User: The target is a DUF4242 domain-containing protein from Pseudomonadota.

Target sequence: MIDVFLERRFASPQAPDRVSEATLAARACLDRHRIAWQGSLLARDGRRLVCHFRAPDAEGARMGLRQAGTDVARLWAGTVHEAPTPDAAADAGNVLVERAFAEPVNLADVQAIEDAGSACLQNHRVRFLRTFFSLDRCRMLCLYRAPDAESVRVAQRQAGMPLEAAWAFRWVLPPASTPTP

Starting minibinder: NAARRVLRYIRREFAGVSKAEFREFVTRERFEVLLAVYRKAGPPTFYRVLRLRAAWFARELRRRAAQ

Predicted structure:
Amino acid sequence: MIDVFLERRFASPQAPDRVSEATLAARACLDRHRIAWQGSLLARDGRRLVCHFRAPDAEGARMGLRQAGTDVARLWAGTVHEAPTPDAAADAGNVLVERAFAEPVNLADVQAIEDAGSACLQNHRVRFLRTFFSLDRCRMLCLYRAPDAESVRVAQRQAGMPLEAAWAFRWVLPPASTPTP
Amino acid sequence: NAARRVLRYIRREFAGVSKAEFREFVTRERFEVLLAVYRKAGPPTFYRVLRLRAAWFARELRRRAAQ
Repeated sequence: MIDVFLERRFASPQAPDRVSEATLAARACLDRHRIAWQGSLLARDGRRLVCHFRAPDAEGARMGLRQAGTDVARLWAGTVHEAPTPDAAADAGNVLVERAFAEPVNLADVQAIEDAGSACLQNHRVRFLRTFFSLDRCRMLCLYRAPDAESVRVAQRQAGMPLEAAWAFRWVLPPASTPTP
Repeated sequence: NAARRVLRYIRREFAGVSKAEFREFVTRERFEVLLAVYRKAGPPTFYRVLRLRAAWFARELRRRAAQ
């Protein structure tokens, strides 16, 4: 099982309940392809969405999601990297940064910039939490705890970190899997 | 010294941009970040990081020109 990420954009804002209902309505199709929905990050403006799945492979995930009626143009396999600080895994975060690179990057190089710029982050009350990093090494989604997305944009600009977008989000999580007796 | 060496590499990487564009990209804070990468992670990591940041800046300039 590997981590698979699907990035979506919407012309009309999507509500959290709509995202949850659509994913659960597709459950039978996802189960046939062994795709397990882990949760989704919905932009507070409702126009951007990142869905996290676990699946046997990306091609199988793409086929299953396409059969369920989902746009899979921006689907990729990746890895999850937690910040080394204590309790980073316990914080779900509230701001997402999208990064794209014209050529593959080493994660350690990007982390070296982030580490060297930690004072810029602290000055803006921004804490790095985790990165979703594509297997082709050209795409990152980085999660932060911050007062707002603008704080992250300013801190990243001061540190010289490239970003395509930064947006505040809320989690949309699967319902509790264990029914009462 | 490391600071002079880092500045020389930065100036070389951005040789094709105006003074205003250079000052916009190479602020005091960004220089200190690059210097810290050089000192803490060493020259090979610094060169890769510098090229990353130069590529990002070139992309930004192209975006502005397309508008």

All structures and binding changes here are computed predictions, not measurements.

The first round is L52I, where binder L52, in helix 4, rests against target F101 and V105. What would you expect it to do to binding, if anything?

Expert: Probably strengthen it. I52 meets the same two residues, so the contacts don't explain the predicted gain, though its branching may suit this hydrophobic patch better. This variant becomes the template, the best design so far, on which further changes are made.

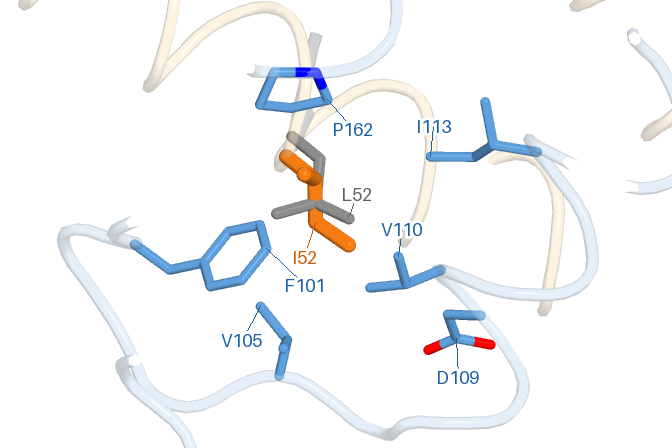
L52I near target F101, V105 and P162, with the old side chain gray, the new one orange and target residues blue. Throughout, dashed lines are the polar contacts of just the one model drawn; a bond that most other predictions lack is treated as absent in the text.

User: Binder R39, in helix 3, has no lasting contact with the target. Is my colleague right that R39Q binds more poorly than the template?

Expert: No, predicted binding is comparable. Q39 doesn't engage the target either, which probably makes the lost charge unimportant. The template keeps R39.

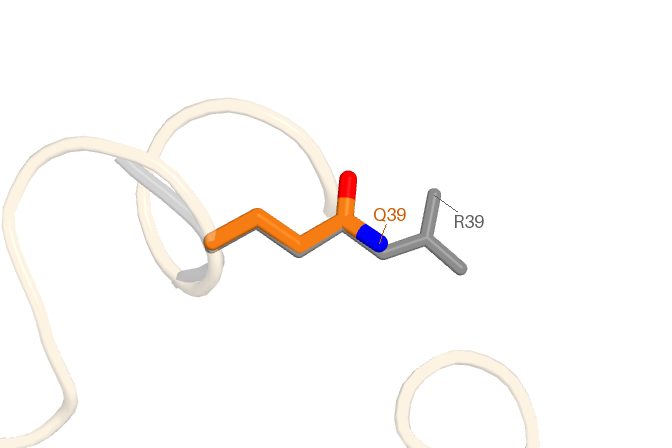
R39Q, with no target residue near enough to draw.

User: Binder E29, in helix 3, grazes target Q158. E29R: keep or toss, binding-wise?

Expert: Toss; predicted binding worsens greatly. The variant cannot be placed confidently on the target, so there are no new contacts to read. The reversed charge or the longer side chain may be responsible.

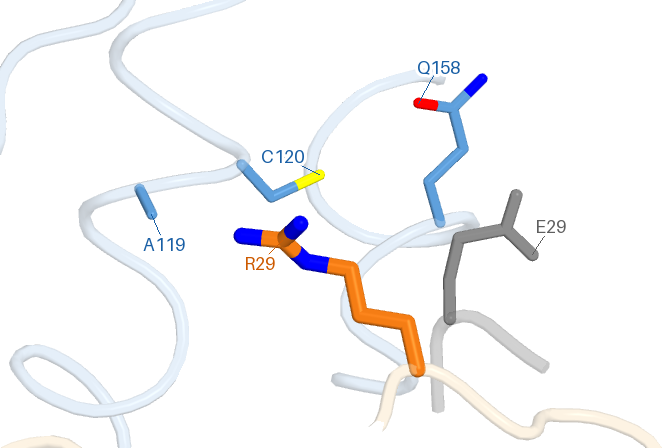
E29R with target A119, C120 and Q158.

User: Binder V37, in helix 3, lightly brushes target A112, I113 and A116. Is V37F predicted to strengthen or weaken binding?

Expert: Predicted to weaken it sharply, so V37 stays. No reliable complex emerges. A phenyl ring plausibly needs more room than this stretch of target helix leaves.

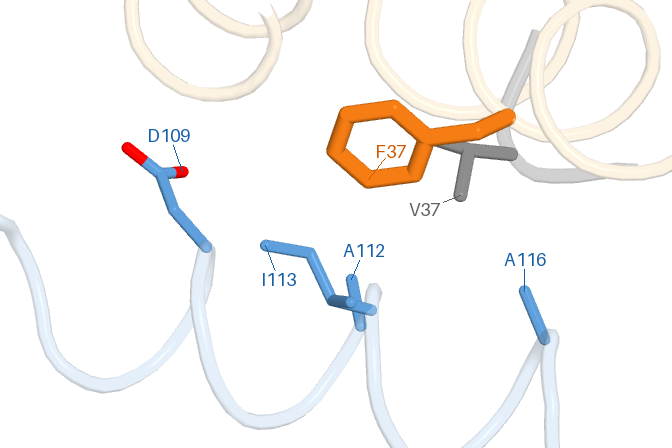
V37F beside target A112, I113 and A116.

User: Binder V49, in helix 4, sits against target D109 and I113. What would you expect from V49L?

Expert: Probably much weaker binding, so V49 stays. The binder's placement becomes uncertain. Leucine is also hydrophobic, which suggests that the trouble is its extra length or different branching in a snug site.

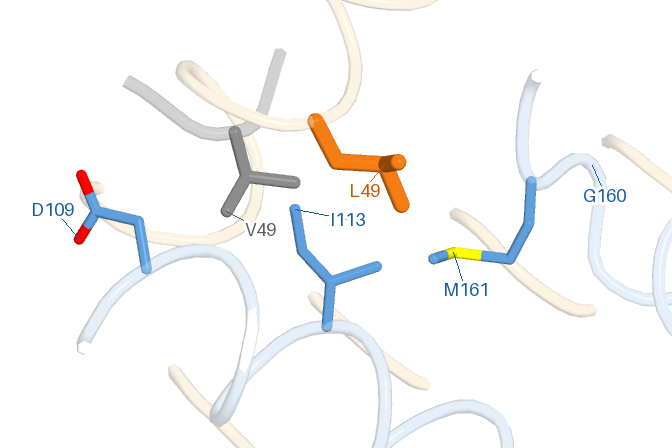
V49L with target D109, I113, G160 and M161.

User: This round combines V37I, V49E and R53W. Binder V37 skims target A112, I113 and A116, and binder V49 contacts target D109 and I113. Binder R53, in helix 4, lies against target G160 and hydrogen-bonds to the backbone there and at A159. Is binding poorer, as my colleague thinks?

Expert: Yes, far poorer in the prediction, and all three are dropped. There is no trustworthy bound arrangement. A glutamate beside the target's acidic D109 and hydrophobic I113 looks unfavorable, but no single change can be blamed.

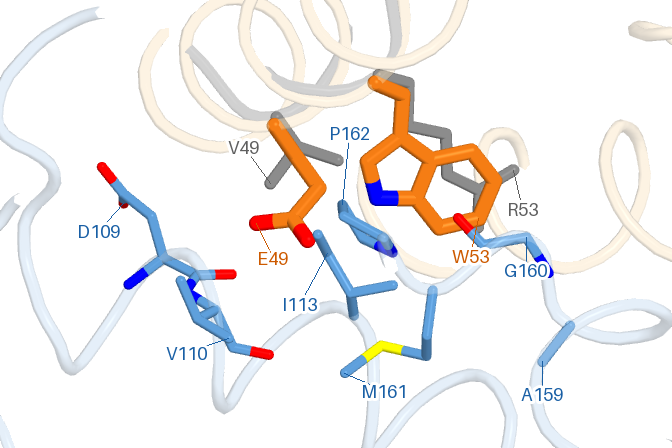
V49E and R53W, laid onto the earlier design's pose, near target D109, I113, A159 and G160.

User: In this template, binder R59, in helix 4, forms a salt bridge with target E164. R59K: keep or toss?

Expert: Either; predicted binding is about the same. K59 makes the same salt bridge, so either positive side chain seems to serve here. The template retains R59.

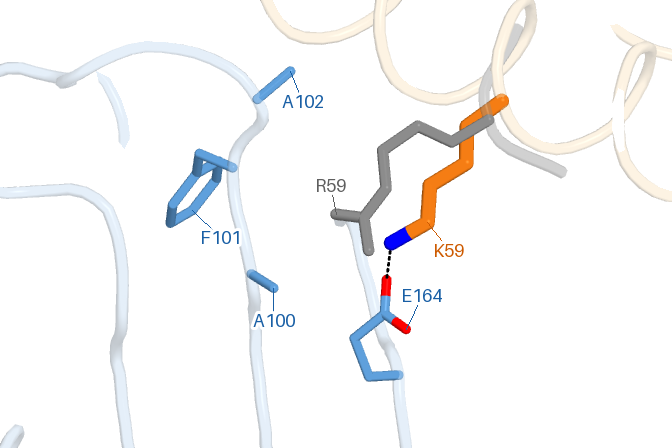
R59K with target A100, F101, A102 and E164.

User: Binder R53 hydrogen-bonds to the backbone of target A159 and G160 and leans on G160. Is R53Q predicted to strengthen or weaken binding?

Expert: Predicted to strengthen it greatly, and Q53 joins the template. It keeps the packing and hydrogen bond at G160 but gives up the bond to A159. Elsewhere, binder I52 now reaches target P162, and binder W56 hydrogen-bonds to the backbone of target L163. The shorter, neutral amide may let helix 4 settle closer to this loop.

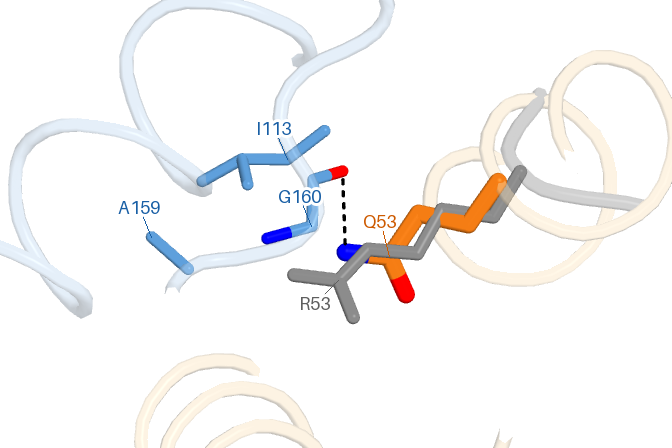
R53Q beside target I113, A159 and G160.

User: Binder W56, in helix 4, has that bond to target L163 and rests on target P162. What would you expect W56H to do?

Expert: Probably nothing much, so W56 stays. In the model, H56 preserves both interactions and also presses against L163. Both side chains offer a flat ring and an NH donor, which may be what this site needs.

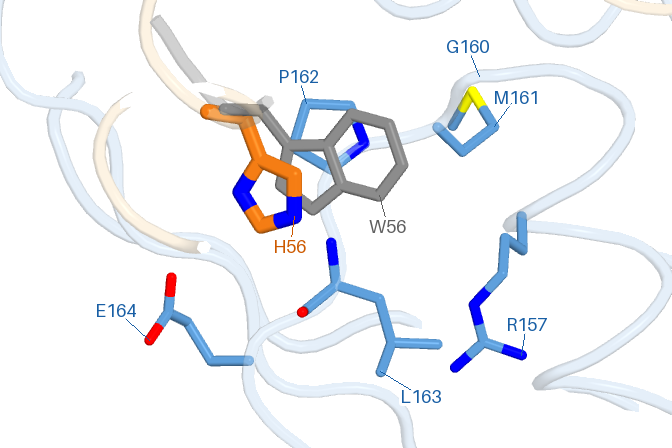
W56H with target M161, P162, L163 and E164.

User: Binder E32, in helix 3, makes no consistent target contact. My colleague thinks E32D binds more poorly. Is that true?

Expert: No, computed binding is comparable, and E32 remains. D32 keeps the charge and likewise stays off the target. The contact between binder I52 and target P162 disappears, apparently at little cost.

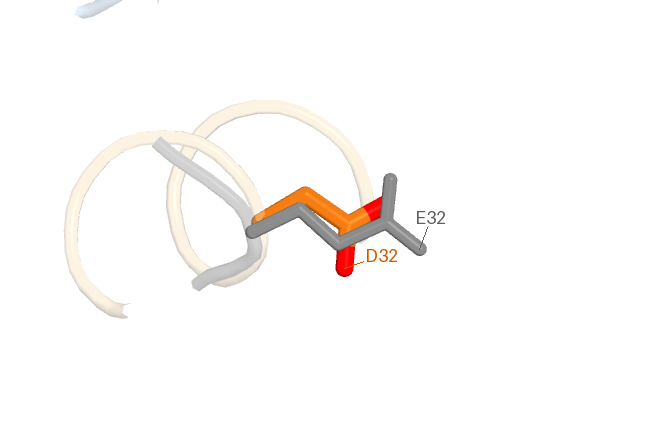
E32D, with no target residue within drawing range.

User: Binder K40, also in helix 3, has no stable partner on the target. K40R: keep or toss?

Expert: Either; modelled binding is essentially unaffected, so the template keeps K40. R40 just reaches target D115 and A116, probably too lightly to matter.

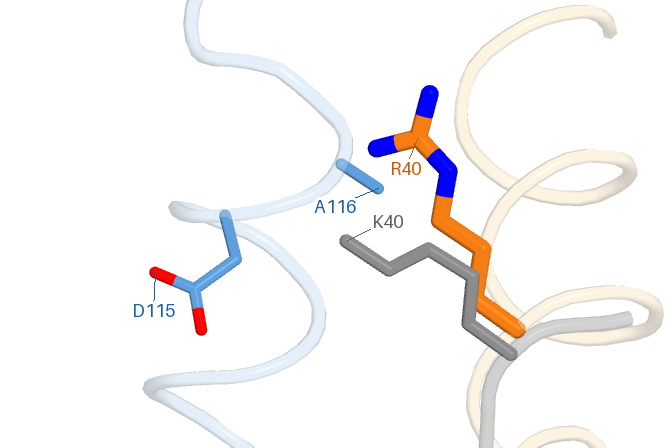
K40R near target D115 and A116.

User: Binder R30, in helix 3, hydrogen-bonds to the backbone of target R157 and lies against target G160. Is R30G predicted to strengthen or weaken binding?

Expert: Predicted to weaken it severely, so R30 stays. G30 loses both interactions and only grazes target Q158. Losing the side chain likely removes an anchor, and glycine may also loosen the helix.

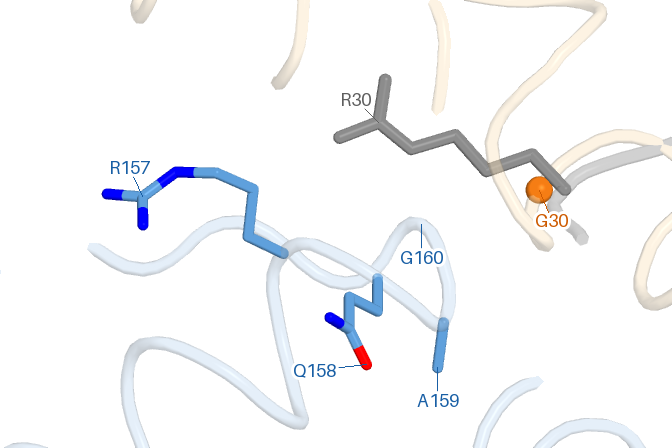
R30G with target R157, Q158, A159 and G160.

User: Starting from the same R30 contacts with target R157 and G160, what would you expect of R30W?

Expert: Probably weaker binding, so it is not adopted. W30 still covers G160, and its backbone hydrogen-bonds to that of target Q158, but the R157 bond is gone and binder I52 leaves target P162. Bulk seems to replace part of what arginine supplies, which would explain a smaller predicted loss than with glycine.

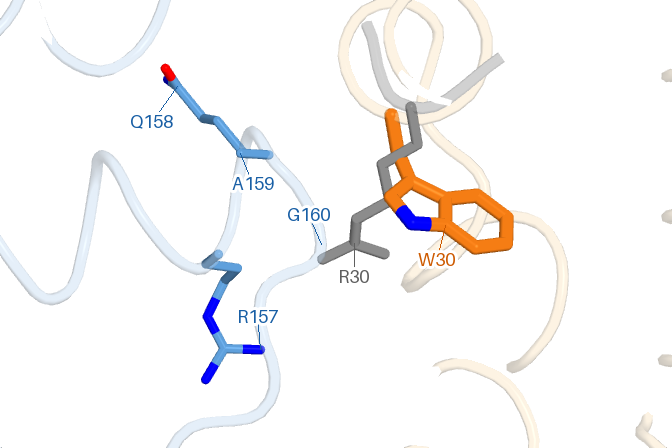
R30W beside target R157, Q158 and G160.

User: Next come V26L, A36R and K40R together. Binder V26, in a loop, and K40 have no persistent target contact, while binder A36, in helix 3, brushes target A116. Is my colleague right to expect poorer binding?

Expert: No, it is predicted to bind more strongly, and all three enter the template. R36 lies against target A116 and hydrogen-bonds to its backbone. L26 stays off the target, R40 skims target D115 and A116, and binder I52 loses its contact with target P162. Since K40R alone did little, R36's longer reach is a plausible explanation, but no variant isolates it.

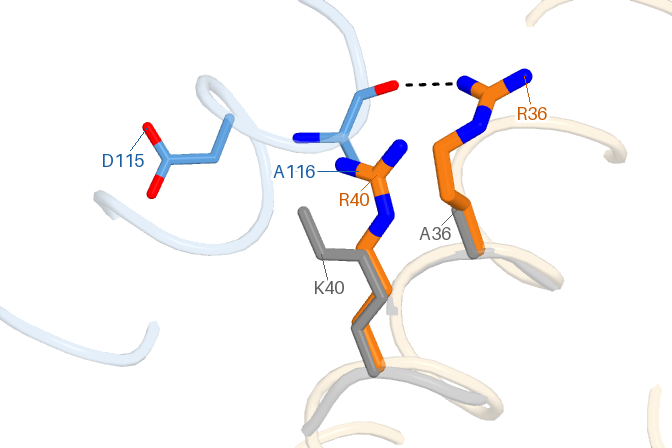
A36R and K40R with target D115 and A116.

User: Binder V33, in helix 3, nestles against target A116 and A159, and binder R40 grazes target D115 and A116. Binder R59 now rests on target A100 and hydrogen-bonds to its backbone. V33S, R40H and R59I together: keep or toss?

Expert: Toss; predicted binding is much worse. S33 makes only glancing contact with target I113, A116, G117 and A159, while H40 and I59 have no steady partners. Lost hydrophobic packing at 33 and the lost hydrogen bond at 59 could both contribute, but their shares cannot be separated.

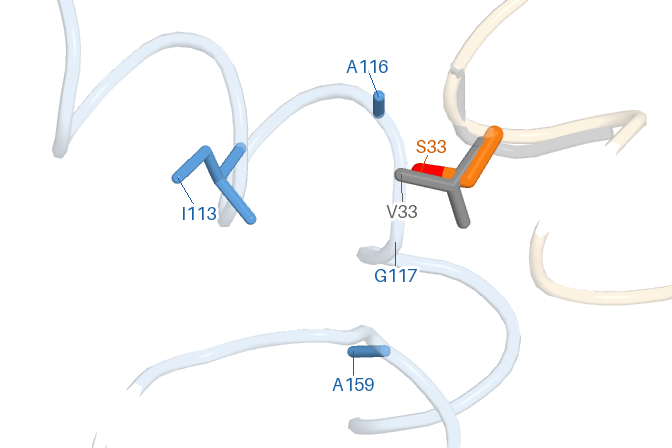
V33S among target I113, A116, G117 and A159.

User: Binder E29 brushes target Q158, binder R30 engages target R157 and G160, and binder V49 meets target D109 and I113. Is the combination of E29D, R30Q and V49M predicted to strengthen or weaken binding?

Expert: Predicted to weaken it greatly, so the template stands. D29 still brushes Q158, Q30 bonds to the backbone of G160 instead of R157, and M49 adds target V110 to its neighbors. Binder V33 and V37 both gain packing against target I113, and V33 also against target G117. More contacts need not mean a better fit. Losing R30 and enlarging V49 each hurt earlier, so either may be at work here.

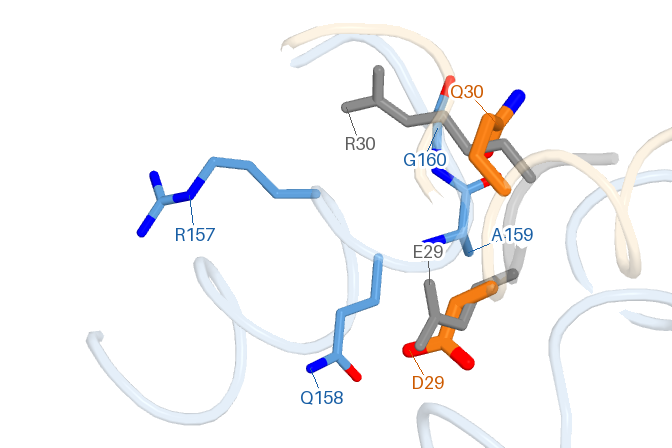
R30Q and E29D near target R157, Q158 and G160.

User: Binder R59 touches target A100 and bonds to its backbone. What would you expect R59F to do?

Expert: Probably weaken binding, so R59 stays. F59 holds no regular contact with the target, and a new hydrogen bond from binder R63 to the backbone of target E164 does not offset the predicted loss. As lysine was tolerated earlier, the position seems to prefer a long, positive hydrogen-bond donor.

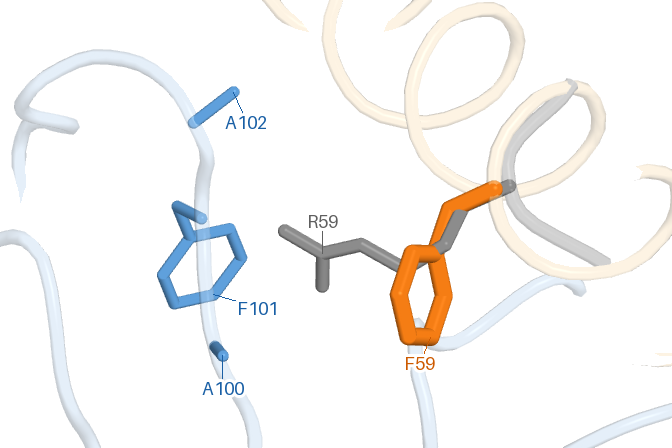
R59F with target A100, F101 and A102.

User: Binder R48, in helix 4, lies against target D109 and forms a salt bridge with it. Does R48Q bind more poorly, as my colleague thinks?

Expert: Yes, the prediction agrees with your colleague, and R48 stays. Q48 still contacts D109 but cannot form the salt bridge, and binder R59 loses its hydrogen bond to target A100. The charge pair probably contributes something that packing alone does not.

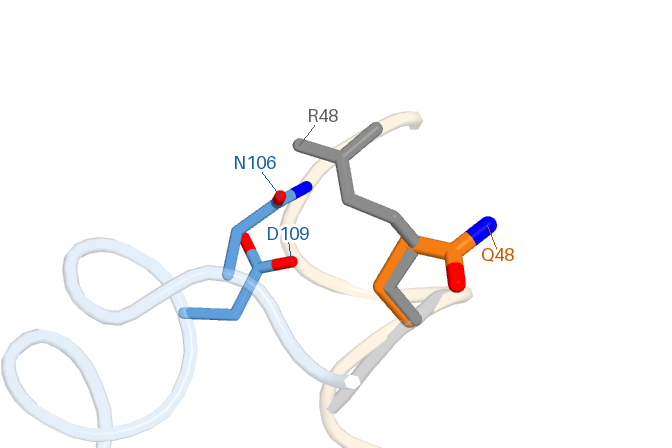
R48Q near target N106 and D109.

User: Which design comes out best overall?

Expert: The one carrying V26L, A36R, K40R, L52I and R53Q. It is predicted to bind far better than the starting design, with a confidently modelled interface.

Final sequence: NAARRVLRYIRREFAGVSKAEFREFLTRERFEVLLRVYRRAGPPTFYRVLRIQAAWFARELRRRAAQ

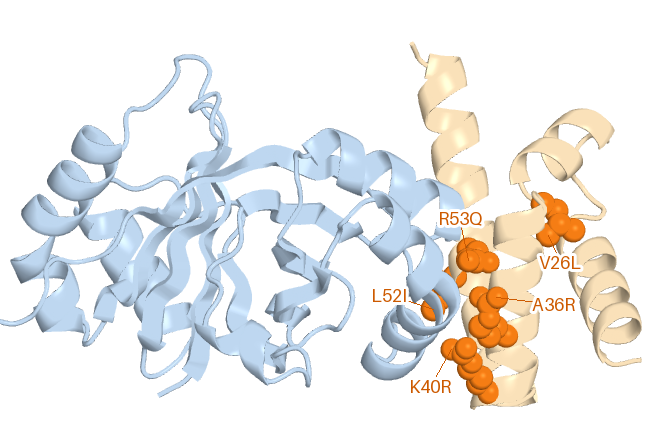
The whole final complex, with the target pale blue, the binder pale orange and side chains that differ from the start as orange spheres.

User: What does this target want from a binder?

Expert: The predictions favor compact hydrophobic side chains on helices 3 and 4: binder V33 against target A116 and A159, V49 against target D109 and I113, and I52 against target F101 and V105. At binder position 56, either tryptophan or histidine can lay a ring on target P162.

Around these, they favor hydrogen bonds to the target's backbone, from binder R30 to R157, Q53 to G160, R59 to A100 and possibly R36 to A116. Glutamine in place of arginine at 53 gives the largest predicted gain. They also favor a positive charge at binder position 48, opposite target D109.

They argue against extra bulk at binder positions 37 and 49, arginine at 29, replacing R30, neutralizing R48 and putting a hydrophobic residue at 59. Serine at 33 and tryptophan at 53 are suspect too, though each appears only alongside other changes. Mild changes at binder positions 32, 39 and 40, which hardly meet the target, make little predicted difference.